# Designing an antibody against ComFB

The target is competence protein ComFB from Bacillales: MAIRNVMEMIVRDVLLNNKQELKLTCSCDRCLNDIMAHALNHLPPRYIVNSDHQPYVRVMHEADRDGAINILRVVTQAAIVVSANPRCQEHKVLR

The starting Fv, numbered sequentially along each chain: VH: EVQLVESGGGLVQPGGSLRLSCAASGFTLSKYMMHWVRQAPGKGLEWVAAIYPSSGDIYYADSVKGRFTISADTSKNTAYLQMNSLRAEDTAVYYCSRGPFSPDNAVWGQGTLVTVSS VL: DIQMTQSPSSLSASVGDRVTITCRASQDIAFFLAWYQQKPGKAPKLLIYSADKLASGVPSRFSGSRSGTDFTLTISSLQPEDFATYYCQQTLTNVATFGQGTKVEIK

Computed backbone of the complex, before any changes:
Amino acid sequence: MAIRNVMEMIVRDVLLNNKQELKLTCSCDRCLNDIMAHALNHLPPRYIVNSDHQPYVRVMHEADRDGAINILRVVTQAAIVVSANPRCQEHKVLR
Amino acid sequence: EVQLVESGGGLVQPGGSLRLSCAASGFTLSKYMMHWVRQAPGKGLEWVAAIYPSSGDIYYADSVKGRFTISADTSKNTAYLQMNSLRAEDTAVYYCSRGPFSPDNAVWGQGTLVTVSS
Amino acid sequence: DIQMTQSPSSLSASVGDRVTITCRASQDIAFFLAWYQQKPGKAPKLLIYSADKLASGVPSRFSGSRSGTDFTLTISSLQPEDFATYYCQQTLTNVATFGQGTKVEIK
């Protein structure tokens, strides 16, 4: 049996579904993971046990419209922070 | 019909307290982040506080931190603003709002006047 | 806190004029900006959300745009009912600050 934070899946989906609108300065895997980590550290976790049949669907059903928008706001704040000082600076691949 | 109705405003002396109510109808209040916004006579809008009832997340403007408390009673579909240690600069019309964080149209009440005066 | 600097503070215009109001954020707020209209004695009314999206029931003569941290509300052909005060609000952070307002008056 395992415990996992389903917010990881939700934050990943929010980030990837809004990637174009965020206009990231860098979208390499390192920068995307830095954004996810920053966002997850500013959101309450939603831990579940693997025996829950539809944990992602249940969490999305319990999220209301303003809750979903708040997750997007936190992801956007994370994107701004990471984009201002990306850790992948030596790669320069975003040019 | 979606509606917000504020109540509880009035005249109060400096240092006094008031509790404002924001009764929601036509929607489930706990599904939205609820806000208080105030407007002093002849002045602009000032955001005051917000609550997300489903998570319990609460936020305050620096000008009211420690003096005001936002809360919600989901069984009554009502949000509250407890205002303590009131000052003359708190004189304003207080609006509650289902704010612009929703892609639906924001909903505002008509406001309730709070006057803090000796 | 993010400051929203709105300009002009007031303007005079005639029916049919094109009116432009600007709002500048003190830091990056992405597309998280709303525009409101307020008439005397009334609650504010949402016009624009997400910088450029028209709220339900708002006439198409209203539009919003973004260039970096600069945001613009445009009324393409001013109507008599558009004489009001307009506010921007950043909605990125939980301390959702307003601009100081722009009063649009009849010339």

Every structure and binding effect here comes from computation, not experiment.

## The VH loops

VH Tyr52 hydrogen-bonds to target Asp64 and Gly67 and lies against Asp66, while VH Phe101 rests on target Ile69 and Arg73. What do Y52D and F101L together do to the strength of the complex? They are predicted to weaken it, and no reliable pose emerges. An aspartate beside two target aspartates may be repelled, though the leucine could share the blame.

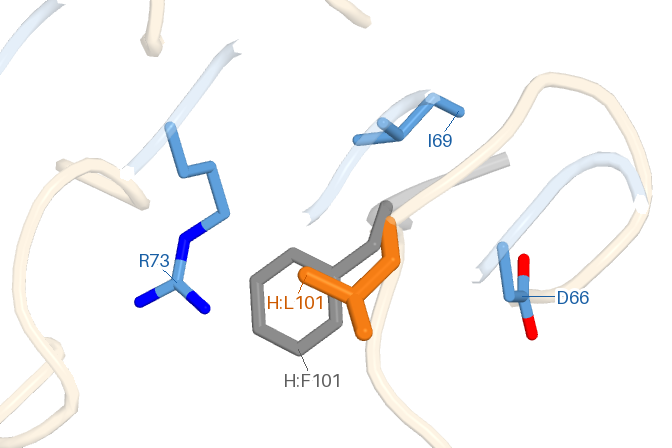
VH F101L near target Asp66, Ile69 and Arg73, with the old side chain gray, the new orange and the target blue. Throughout, dashed lines are the polar contacts of just the one model drawn; the description keeps to bonds found in a majority of the models.

VH Met33 makes a backbone hydrogen bond with target Asp66, and VH Asn105 has no stable contact. Are M33R and N105E likely to harm binding? No, the pair is predicted to help, and becomes the current lead. Arg33 keeps the hydrogen bond, despite sitting near positive target Arg73, and Glu105 forms a salt bridge with target Arg65. Better charge matching plausibly explains the gain.

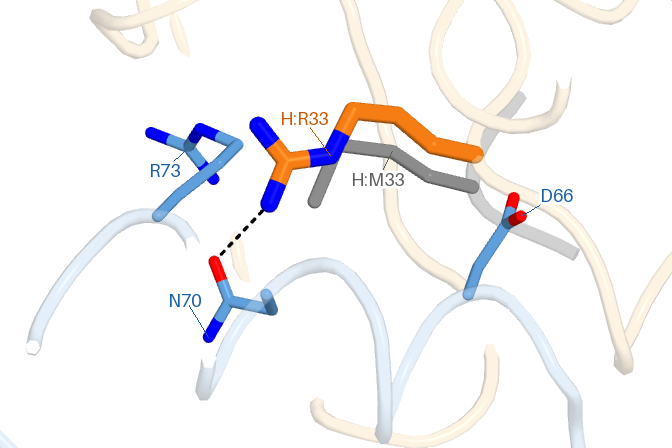
VH M33R beside target Asp66, Asn70 and Arg73.

In this lead, VH Pro103 has no lasting contact and VL Thr91 only grazes target Arg73. How do VH P103K and VL T91S change affinity? The prediction is that they raise it, so both are kept. Lys103 leans on target Ile69, as VH Pro100 now does, and Ser91 makes a backbone hydrogen bond with Arg73. VL Phe31 also reaches target Leu72, suggesting a snugger fit overall.

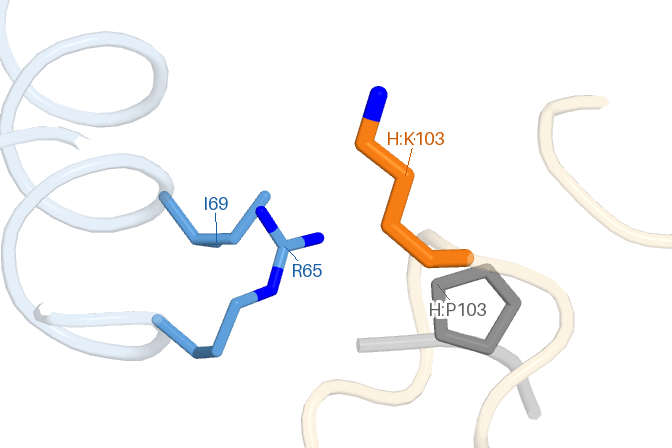
VH P103K with target Arg65 and Ile69.

## Charged and nonpolar contacts involving VL

VH Glu105 forms a salt bridge with target Arg65, and VL Lys53 forms another with target Glu21. What do VH E105Y and VL K53Y do to the complex? They weaken it greatly in the model, leaving no trustworthy pose. Tyrosine can hydrogen-bond but is uncharged, so losing both ion pairs at once is the likely cause.

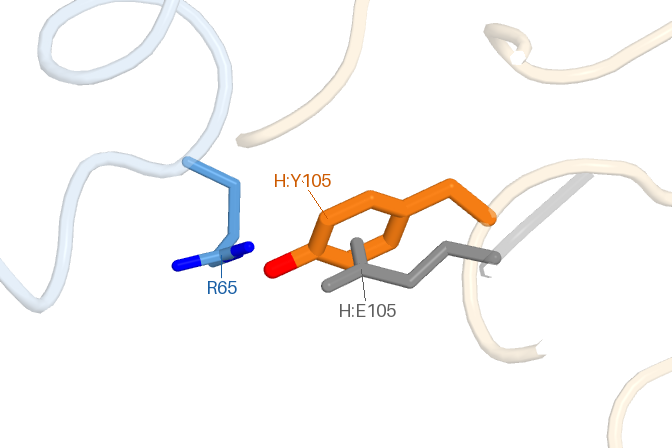
VH E105Y, laid onto the earlier design's pose, near target Arg65.

VL Phe32 covers target Leu72, Arg73 and Thr76, and VL Leu92 sits against target Thr76 and Gln77. Are F32Y and L92S likely to be harmful? Yes, severely by prediction, and the binder cannot be placed with confidence. One adds a hydroxyl and the other removes nonpolar bulk, and either could spoil the fit against this helix.

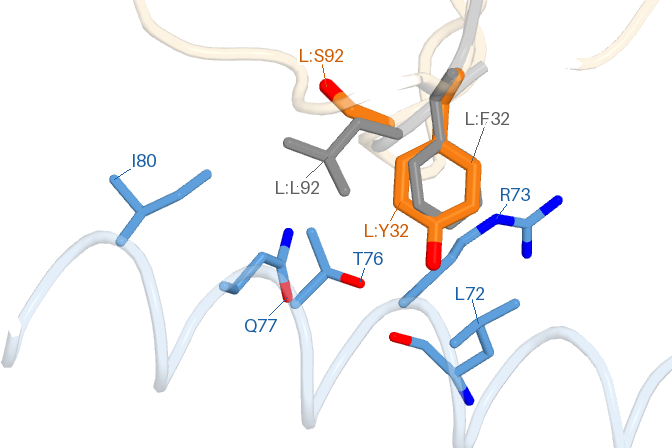
VL F32Y and L92S, laid onto the earlier design's pose, with target Leu72, Arg73, Thr76, Gln77 and Ile80.

VL Phe31, in CDR-L1, touches target Glu21 and Leu72. How does F31L alone change affinity? Predicted affinity falls sharply, and the pose becomes uncertain. Leucine is hydrophobic too, so the size or flat shape of the phenyl ring probably matters.

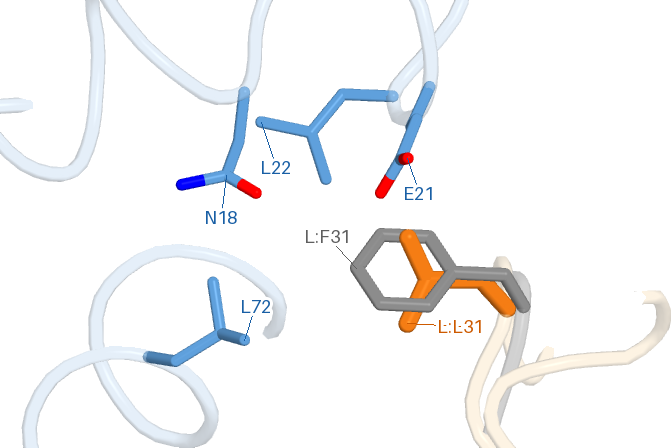
VL F31L among target Asn18, Glu21, Leu22 and Leu72.

VL Phe31 therefore stays on those two residues, and VH Tyr52 still contacts target Asp64 and Asp66. What does VL F31W with VH Y52D do to the complex? The pair is expected to weaken it greatly, with no dependable pose. Tryptophan may be too bulky, but Y52D again puts acid next to acid, so this round cannot convict either substitution alone.

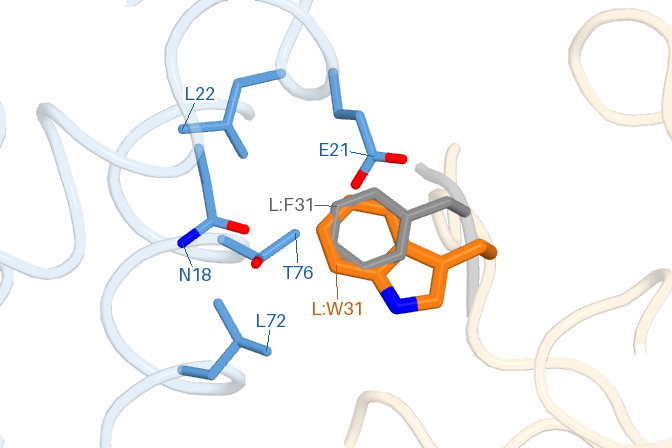
VL F31W among target Asn18, Glu21, Leu22, Leu72 and Thr76.

VL Asn94, in CDR-L3, just brushes target Asn70 and Arg73. Is N94D likely to hurt binding? No, it is predicted to be neutral, and the lead stays. Asp94 does form a salt bridge with Arg73, but the cost of stripping water from the charges may cancel the benefit.

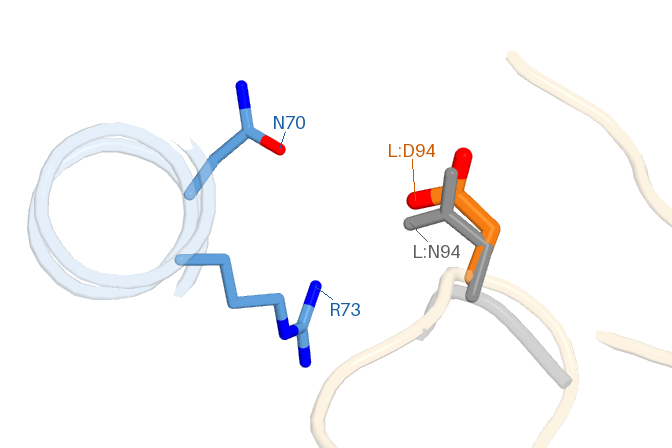
VL N94D near target Asn70 and Arg73.

## CDR-H3 and CDR-H2

VH Ser102 makes only glancing contact with target Ile69. How does S102Y change affinity? The model leaves it about unchanged, and the serine is retained. Tyr102 settles on Ile69 while VH Lys103 leaves it, so one contact may simply replace another. Added contacts with target Asp66 and Leu22 bring no evident gain.

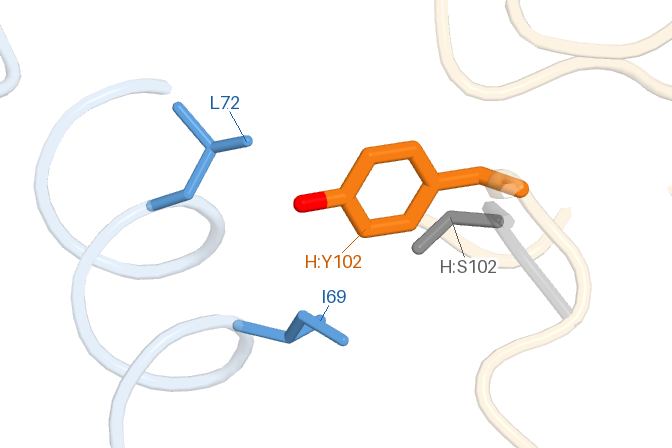
VH S102Y beside target Ile69 and Leu72.

VH Tyr52, in CDR-H2, hydrogen-bonds to target Asp64 and presses against both it and Asp66. What does Y52S do to the strength of the complex? It is predicted to strengthen it greatly, giving a new lead. Ser52 hydrogen-bonds to Asp66, and the backbone of VH Lys31 bonds to that of target Arg65 and Asp66. VL Phe31 reaches target Leu22, and VL Arg66 is no longer near the like-charged target Lys23. Removing the ring probably lets the binder seat more closely, and serine does so without aspartate's negative charge.

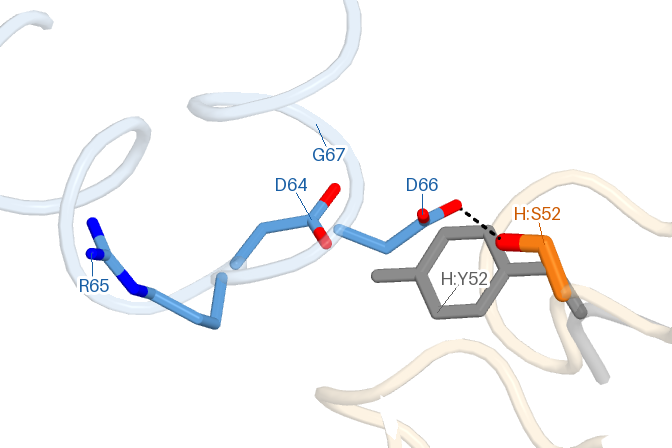
VH Y52S with target Asp64, Arg65, Asp66 and Gly67.

VH Phe101 now has no consistent contact, and VH Ser102 skims target Ile69. Are F101I and S102D likely to be harmful? Yes, predicted binding declines, and the pair is dropped. Neither new residue holds a contact, so the interface offers little explanation; a change in the shape of CDR-H3 is possible.

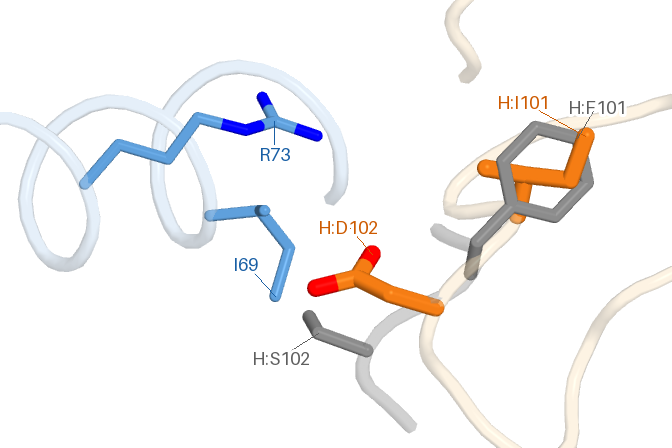
VH F101I and S102D near target Ile69 and Arg73.

VH Ser102 remains at the edge of target Ile69, and VL Lys53 is paired with target Glu21. How do VH S102K and VL K53Y change affinity? They lower it in the model. Lys102 takes over the Glu21 salt bridge and reaches target Asn18 and Leu72, while Tyr53 hydrogen-bonds to Glu21. However, VH Pro100 and Lys103 give way to Phe101 on Ile69, and like charges approach: VH Lys103 to target Arg65, and VL Arg66 to target Lys23. These shifts may outweigh the new bonds.

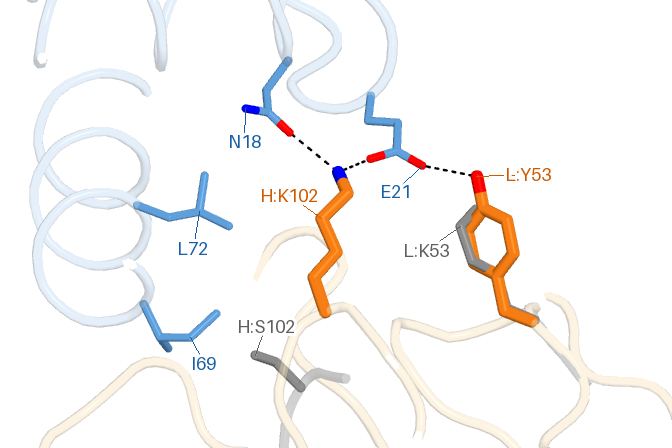
VH S102K and VL K53Y, with the old binder laid onto the new pose, near target Asn18, Glu21, Ile69 and Leu72.

## CDR-H1 and its neighbours

VH Lys31 touches target Ala63 and makes backbone bonds to Arg65 and Asp66, while VH Ile58 has no regular contact. What do K31N and I58T do to the complex? Nothing notable is predicted, so neither is kept. Asn31 preserves the backbone bonds, and Thr58 stays clear of the target. VH Pro53 and Ser54 gain contact with Asp66, perhaps offsetting lost packing there and on target Ile69.

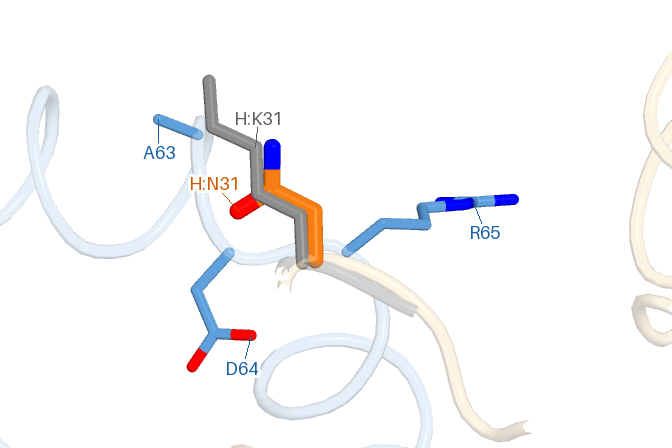
VH K31N beside target Ala63, Asp64 and Arg65.

The lead thus keeps VH Lys31 against target Ala63, Arg65 and Asp66, and VH Pro100 on target Ile69. Are K31L and P100R likely to harm binding? Yes, the model ranks the pair lower. Leu31 holds the backbone bonds, but Arg100 hardly reaches Ile69, and VH Lys103 leaves it as Phe101 moves in. Losing proline's rigidity may unsettle the loop, though this round does not isolate it.

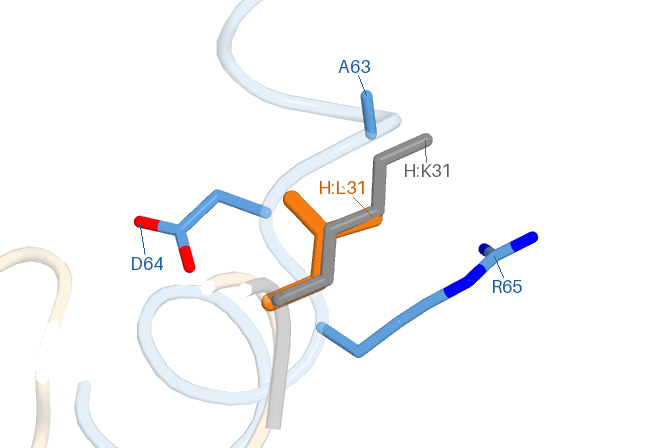
VH K31L beside target Ala63, Asp64 and Arg65.

VH Tyr32 lies against target Arg65, and VH Lys103 against target Ile69. How do Y32H and K103V change affinity? They are expected to lower it. Both replacements keep those contacts, but VH Lys31 loses its backbone bond to Arg65, and VL Arg66 nears target Lys23 again. The smaller side chains may let the binder shift.

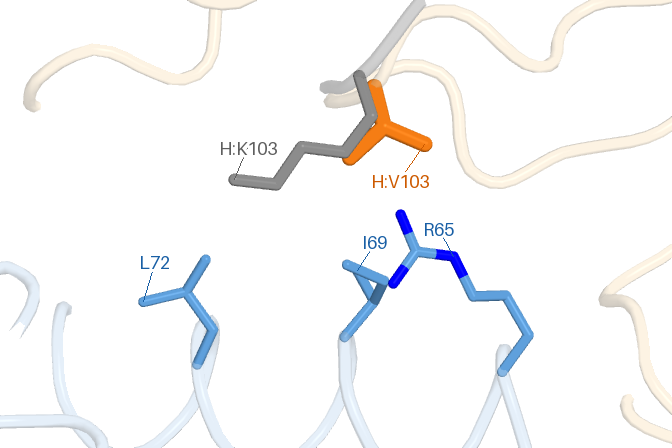
VH K103V with target Arg65, Ile69 and Leu72.

## What ComFB wants from a binder

The best design carries VH M33R, Y52S, P103K and N105E with VL T91S. It has a confidently modelled interface and is predicted to bind far better than the start.

Its sequence: VH: EVQLVESGGGLVQPGGSLRLSCAASGFTLSKYRMHWVRQAPGKGLEWVAAISPSSGDIYYADSVKGRFTISADTSKNTAYLQMNSLRAEDTAVYYCSRGPFSKDEAVWGQGTLVTVSS VL: DIQMTQSPSSLSASVGDRVTITCRASQDIAFFLAWYQQKPGKAPKLLIYSADKLASGVPSRFSGSRSGTDFTLTISSLQPEDFATYYCQQSLTNVATFGQGTKVEIK

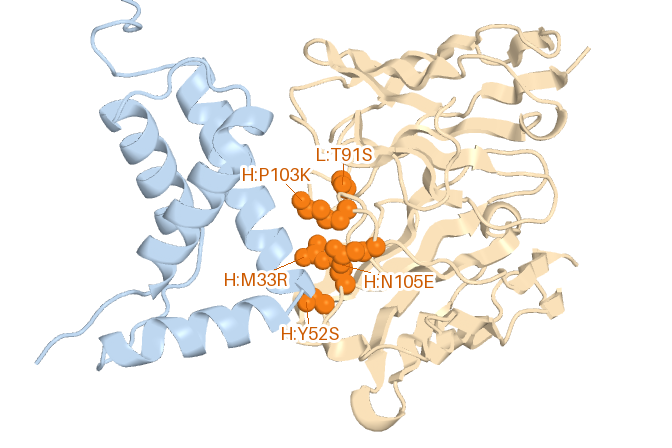
The final complex, with the target pale blue, the binder pale orange and side chains that differ from the start as orange spheres.

Around target Arg65 and Asp66, the predictions favor a close approach: a small, neutral hydrogen-bond donor at VH 52, backbone bonds from VH 31, and tyrosine at VH 32. They also favor complementary charges, with VH Arg33 on target Asp66, VH Glu105 on target Arg65 and VL Lys53 on target Glu21.

The target's helical surface appears to want nonpolar cover. VL Phe31 lies over Glu21, Leu22 and Leu72, and VL Phe32 and Leu92 cover the stretch from Leu72 to Gln77. VH Pro100 and Lys103 rest on Ile69, while a neutral hydrogen bond from VL Asn94 suffices for Arg73.

The predictions argue against leucine at VL 31. With less certainty, since these came in pairs, they also discourage aspartate at VH 52, more polar residues at VL 32 and 92, and giving up the existing salt bridges. Extra contacts alone do not ensure a predicted gain, especially when they displace others.